Side-chain replacements in a minibinder against a DnaA N-terminal domain-containing protein

The target was a DnaA N-terminal domain-containing protein from Bacillota.

Target sequence: MDYNEKQNAGNASTFGMKTEEYVAENSDAILERVKEYCRERMTEAVYDFYIKDLKVTGVTRYMTITLVVRSKFTLAVVSDRYGKMLEEAFEAVLGTAVHLQFETALEAESKNERS

Starting binder sequence: VARRRRRRRRRRRRALRALLDLFEPIMENPDVSPALKRRIQSLVDRFLDERLPPDEFERVSRRLRALIKRLVRKDRAA

Predicted structure:
């Protein structure tokens, strides 16, 4: 256990602020910084086509960050061509290595879905 | 000057949205041949990587969409 079990009532420690929970709670701000990193490394057209509309949908164990894209084809392009750059961008913003997973909006919707 | 830049950005975004709306259904259509899908992706990637002036960007985007539509029609007719 990395965190001291002593109670700090009313004064939450800032140790471990780069946890999965912190990243999930601050995902929009973190992703905005990641997107800025990518924007400097590609044309505005590539950025607008593949990167601008990314969203974080989940953060799970081992700093695994799930990103949603519009379609199966866009997922293939982003994961194949930009996945390493996105991992580098997240690491630059967070100070720790991450693992990325990608899903489509359709997959997310069908899980919440009518059968 | 600032308003012109915003107007140019909106036109670029509109052109890209139109291209994406054409491109994604084609790429996900199982009746479109894999060879044609690769060719279309290559054309789109070249377009996205070019640093075209704003006025040319919209014009080339329209021509690219028209070309893609012709290629898909020809593929289905064969």
């Amino acid at each position: 256990m990395d965190y001291n079990e002593k109670q700090n009532a009313g004064n939450a420690s800032t140790f471990g602020m780069k946890t999965e929970e912190y990243v999930a709670e601050n995902s929009d701000a973190i992703l905005e910084r990641v997107k800025e990193y990518c924007r400097e490394r590609m044309t505005e057209a590539v950025y607008d086509f593949y990167i601008k509309d990314l969203k974080v949908t989940g953060v799970t164990r081992y700093m695994t960050i799930t990103l949603v894209v519009r379609s199966k084809f866009t997922l293939a392009v982003v994961s194949d061509r930009y996945g390493k750059m996105l991992e580098e961008a997240f690491e630059a913003v967070l100070g720790t290595a991450v693992h990325l997973q990608f899903e489509t909006a359709l997959e997310a919707e069908s899980k919440n879905e009518r059968s | 000057v600032a308003r012109r830049r915003r107007r140019r950005r909106r036109r670029r975004r509109r052109a890209l949205r139109a291209l994406l709306d054409l491109f994604e259904p084609i790429m996900e259509n199982p009746d479109v041949s894999p060879a044609l899908k690769r060719r279309i992706q290559s054309l789109v990637d070249r377009f996205l990587d070019e640093r075209l002036p704003p006025d040319e960007f919209e014009r080339v985007s329209r021509r690219l969409r028209a070309l893609i539509k012709r290629l898909v029609r020809k593929d289905r007719a064969a």

Nothing was measured in a lab: every structure was predicted, and every effect was judged by a computed score for the interface.

The first variant was R12H/F23W/V44D. In the binder's first helix, R12 formed salt bridges with target E44 and D48, and F23 lay against target F49 and F73. Binder V44, in the second helix, also touched target F49. The result was a large predicted loss, and the starting design remained the incumbent. The variant could not be placed reliably on the target. A charged aspartate beside an aromatic ring is a plausible cause, but the three effects could not be separated.

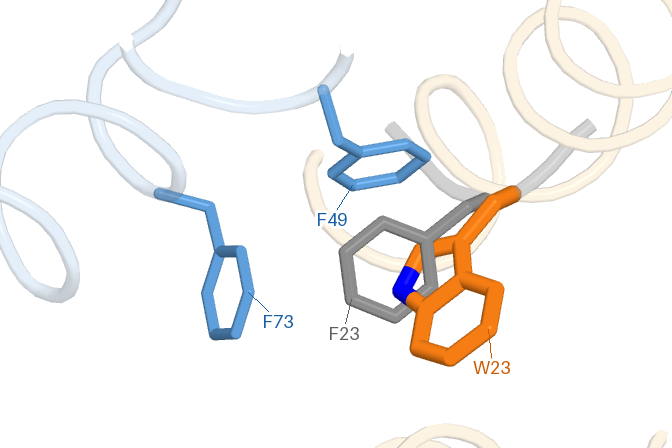
Binder F23W, overlaid on the earlier design's pose beside target F49 and F73, with the old side chain gray, the new one orange and target residues blue. These views use one predicted model apiece and draw its polar contacts as dashes; the text follows the consensus of the predictions, so the two can differ.

Next came R12Y/D21L/P54R. It replaced binder R12, with its salt bridges to target E44 and D48, and binder D21, which paired with target R70. P54, in the binder's third helix, had no lasting contact. This variant was predicted to bind more tightly and became the incumbent. Y12 rested against target E44 and hydrogen-bonded to target D48 and the backbone of A45, while R54 formed a salt bridge with target E44. L21 had no stable partner. The tyrosine's hydrogen bonds and the relocated positive charge may together have outweighed the lost ion pairs.

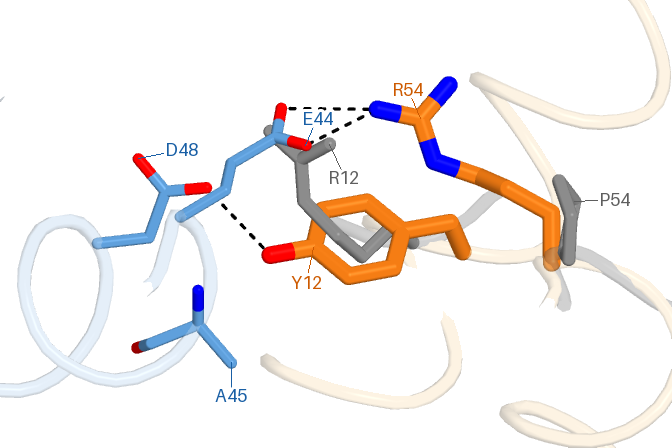
Binder R12Y and P54R with target E44, A45 and D48.

R9L/L16Q/F57I altered two packing residues of the binder: L16, in the first helix, lay against target D48 and F49, and F57, in the third, against target A45. Binder R9 had no steady contact. Predicted binding was much weaker, and the variant was dropped. No dependable complex emerged, though a polar glutamine and the loss of an aromatic ring may have loosened the packing on this target helix.

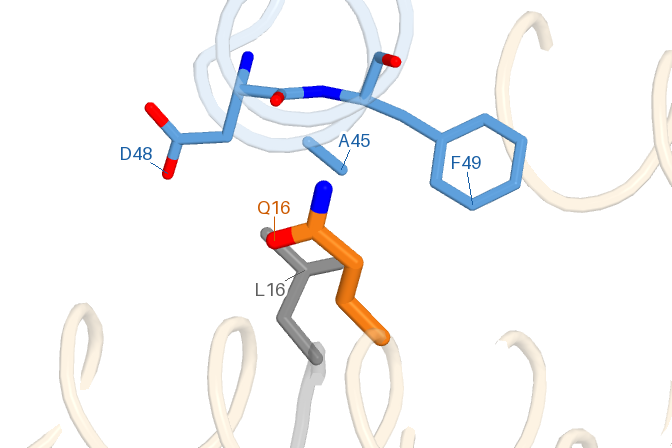
Binder L16Q with target A45, D48 and F49.

In D45S/R54Q/D55E, binder D45, in the second helix, had been paired with target R81, and binder R54 with target E44, while D55 had no regular partner. The variant was far inferior by the score, so the incumbent stayed. Its binding position was uncertain. Neutral serine and glutamine cannot form salt bridges, and removing both pairs at once was the likely cost.

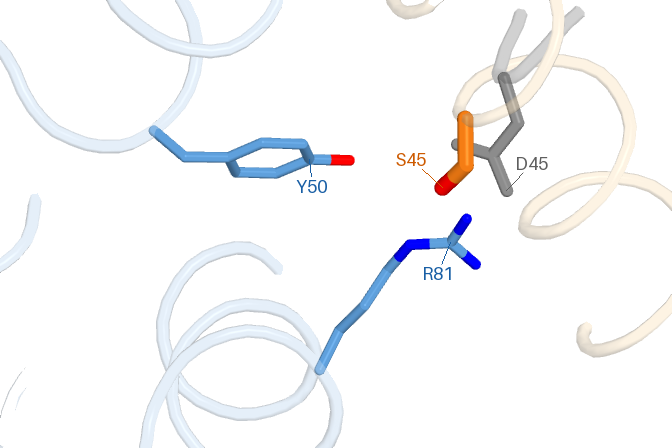
Binder D45S with target Y50 and R81.

S42R/D49N/E58A involved binder residues with little direct role. D49, in the second helix, only grazed target T43 and V46, and neither S42 nor E58 held a contact. The outcome was a predicted gain, and all three replacements were carried forward. N49 grazed the same residues, and R42 and A58 had no steady partners. Elsewhere, binder E28 gained packing against target F73, but the contacts offered no clear explanation for the improvement.

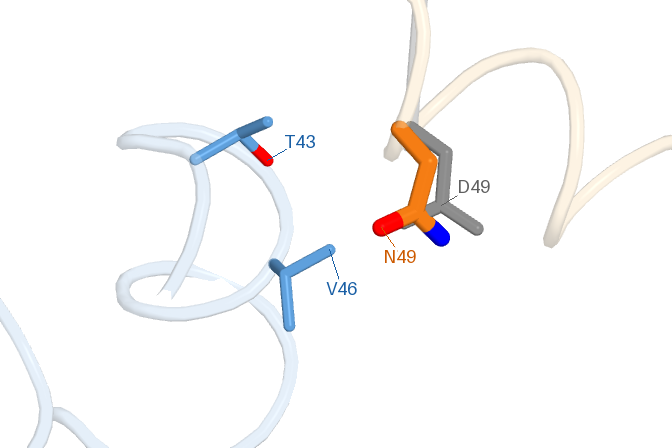
Binder D49N with target T43 and V46.

R14E/Q41D/F47L followed. Of these binder residues, only Q41 in the second helix consistently touched the target, at F73. The variant was predicted to bind much more weakly and was set aside. It gave no trustworthy arrangement to inspect. The added negative charge or a change in the binder's internal packing at position 47 could have been responsible, but no single replacement could be blamed.

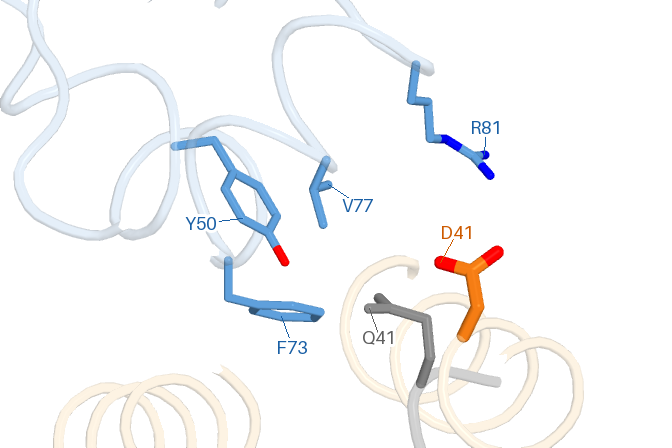
Binder Q41D with target Y50, F73, V77 and R81.

E24A was a single replacement in the binder's first helix, where E24 formed a salt bridge with target R70 and hydrogen bonds with target S71 and T74. It brought a predicted loss and was not kept. A24 touched target F73, and binder E28 lost its hydrogen bond to that residue's backbone. A small nonpolar contact apparently could not make up for the carboxylate's polar network.

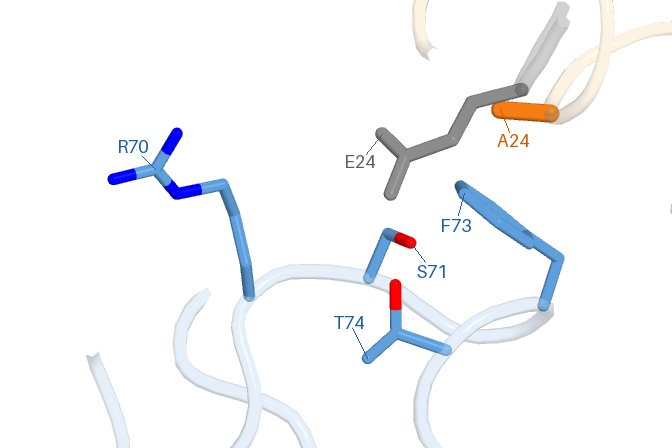
Binder E24A with target R70, S71, F73 and T74.

Y12R/M27I/E28N removed the binder tyrosine that contacted target E44, A45 and D48. It also changed binder M27 and E28, which both leaned on target F73, with E28 bonding to its backbone as well. A large predicted loss left the incumbent in place. R12 recovered its original salt bridges, but I27 had no steady contact and N28 only brushed target K72. Binder E24 also lost its hydrogen bonds to target S71 and T74. The end of the first helix seemed to have lost its grip, and giving up the tyrosine may have added to the cost.

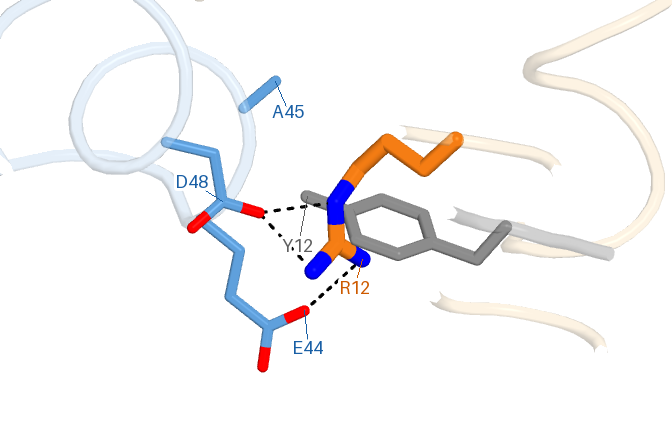
Binder Y12R with target E44, A45 and D48.

The next variant was L19F/F23W/E24D. Binder L19 touched target F49, binder F23 touched target F49 and F73, and binder E24 linked target R70, S71 and T74. It was inferior by the score and was discarded. F19 and W23 kept the same aromatic partners. D24 still paired with target R70 but lacked the hydrogen bonds, and binder E28 lost hold of target F73. Aspartate, one carbon shorter than glutamate, may have supplied the charge without the reach, although the larger rings could also have contributed.

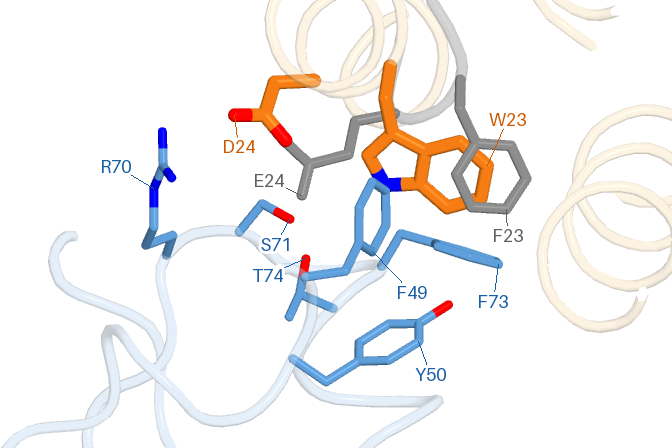
Binder F23W and E24D with target F49, Y50, R70, S71, F73 and T74.

Y12N/L19V/M27W ran along the binder's first helix, where Y12 met target E44, A45 and D48, L19 met target F49, and M27 met target F73. Predicted binding was far weaker, and the incumbent was retained. With no reliable model of the complex, the cause was unclear. Asparagine and valine may have been too short for the old contacts, or tryptophan too bulky for methionine's place.

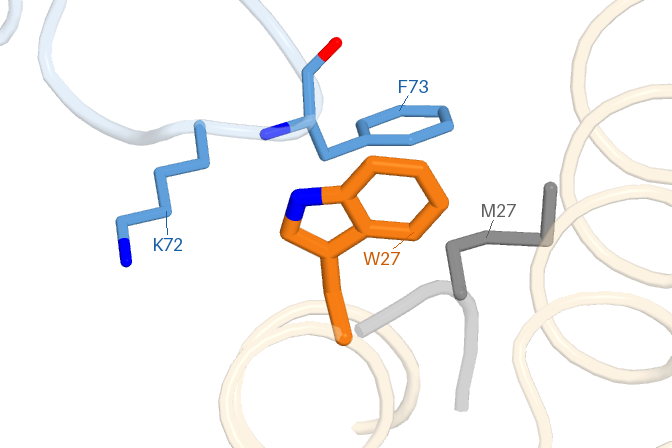
Binder M27W with target K72 and F73.

E24K reversed the charge of the binder glutamate that engaged target R70, S71 and T74. This variant was predicted to bind more weakly and was not adopted. K24 lay against target F73 with none of the former polar bonds, and binder E28 lost its contacts with that phenylalanine. As with alanine, the missing carboxylate was the probable reason.

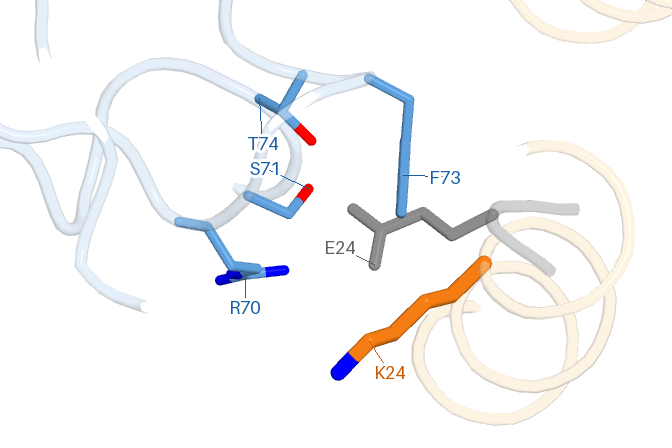
Binder E24K with target R70, S71, F73 and T74.

E24R put arginine in place of the same partner of target R70, S71 and T74. The result was a predicted loss, so glutamate stayed. R24 brought its positive charge close to target R70, binder L20 lost contact with that arginine, and binder E28 again parted from target F73. Repulsion may have contributed, but every replacement tried at position 24 had lost the hydrogen bonds to target S71 and T74, which suggested a shared cause.

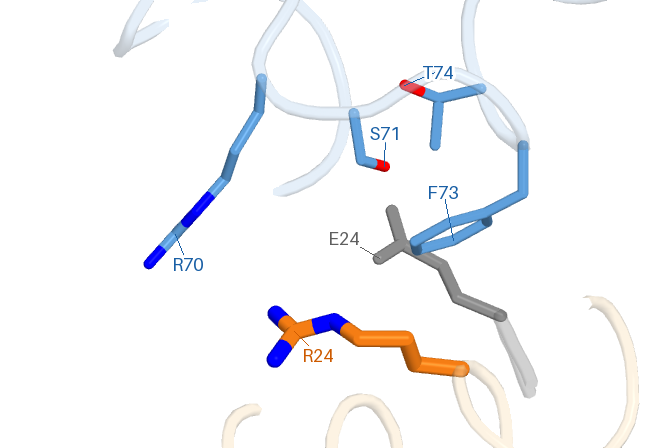
Binder E24R with target R70, S71, F73 and T74.

N49S changed the binder asparagine that lightly touched target T43 and V46. Predicted binding was essentially unchanged, and the incumbent kept N49. Serine made the same glancing contacts, while binder E28 gained a hydrogen bond to target S71. This peripheral position seemed to accept either small polar residue.

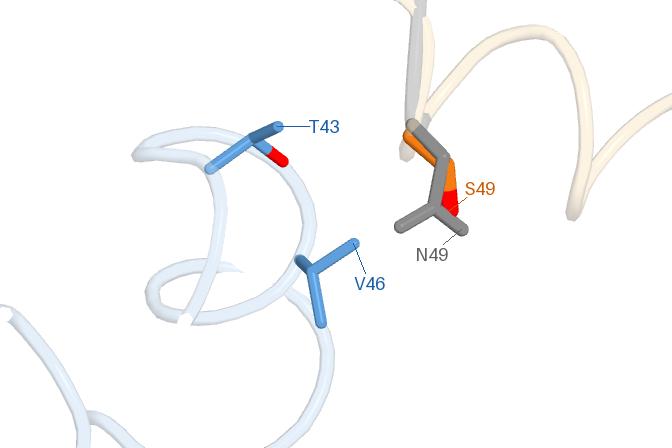
Binder N49S with target T43 and V46.

Q41D was then tried alone, replacing the binder glutamine that rested on target F73. It was superior by the score and became the incumbent. D41 traded that contact for a salt bridge with target R81, already the partner of binder D45. An arginine can engage more than one carboxylate, so two aspartates a helical turn apart probably suited it. The large loss with R14E/Q41D/F47L, made from the same design, therefore pointed to R14E, F47L or the combination. A useful replacement can be hidden by those that accompany it.

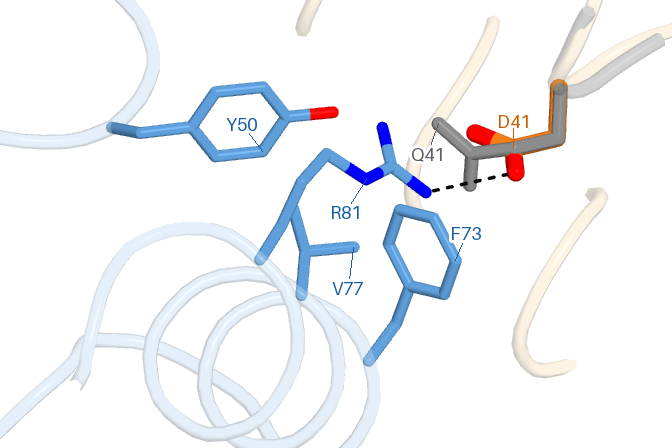
Binder Q41D with target Y50, F73, V77 and R81.

L16N/F23T/R65T put polar residues at two hydrophobic binder positions. L16 had touched target D48 and F49, and F23 had touched target F49 and F73, while R65 in the third helix had no stable contact. The variant was about level with the incumbent by the score and was not taken up. N16 hydrogen-bonded to the backbone of target A45, and T23 kept contact with target F73 alone. The new bond, with added packing by binder Y12 and E28, may have offset the contacts lost at target F49.

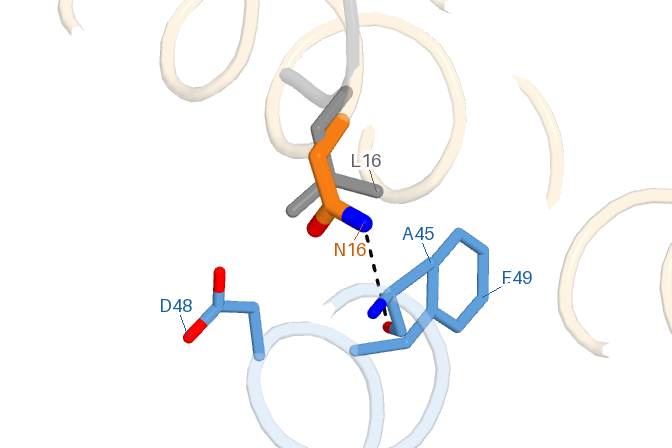
Binder L16N with target A45, D48 and F49.

L16N/F23T/S61A replaced the same two neighbors of target D48, F49 and F73, this time along with binder S61, a third-helix residue without a steady target contact. Predicted binding was stronger, and all three replacements were kept. N16 again bonded to the backbone of target A45, and T23 touched target F73. Binder Y12 gained packing against target D48, and binder R17 paired with target D53, though it also approached the like charge of target R70. A61 had no steady partner. Alanine may have stabilized the binder's helix, but this variant also differed from the previous one in retaining R65, so S61A could not take sole credit.

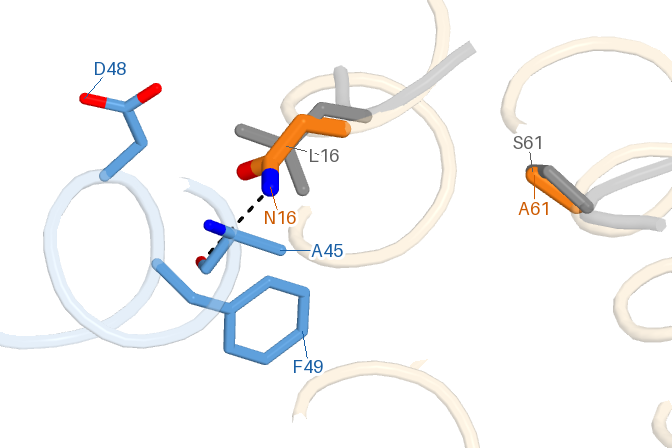
Binder L16N and S61A with target A45, D48 and F49.

That variant was the best overall. It carried R12Y/L16N/D21L/F23T/Q41D/S42R/D49N/P54R/E58A/S61A, had a confidently modelled interface, and was predicted to bind much more tightly than the starting design.

Final binder sequence: VARRRRRRRRRYRRANRALLLLTEPIMENPDVSPALKRRIDRLVDRFLNERLPRDEFARVARRLRALIKRLVRKDRAA

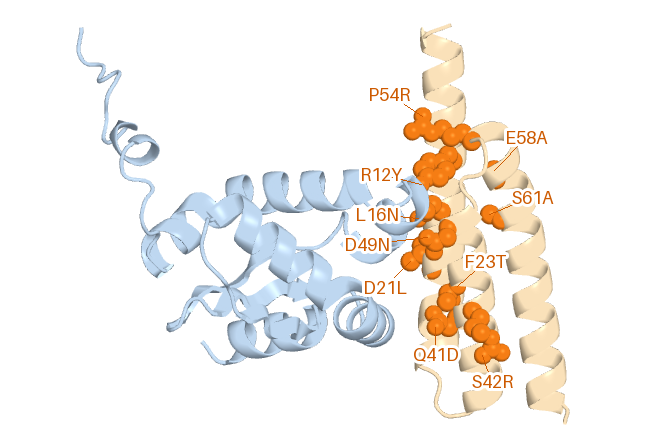
The whole final complex, with the target pale blue, the binder pale orange and side chains that differ from the start as orange spheres.

For this target, the predictions favored a hydrophobic center ringed by well-matched polar groups. Binder L19, L20, V44 and L48 covered target F49, binder M27 met target F73, and binder F57 met target A45. Positions 16 and 23 did not have to be large and hydrophobic, since asparagine and threonine were accepted there together.

Around that center, the clearest preferences were for glutamate at binder position 24, reaching target R70, S71 and T74, and aspartate at 41, joining binder D45 against target R81. Evidence from combined replacements also favored tyrosine at 12 and arginine at 54 facing the target's acidic E44 and D48 patch, and glutamate at 28 bonding to the backbone of target K72 and F73. The predictions argued against shortening, neutralizing or reversing the charge of binder E24. Less certainly, because these changes came in groups, they argued against placing a charge at binder position 44, removing the salt bridges of binder D45 and R54, or disturbing binder M27 and E28.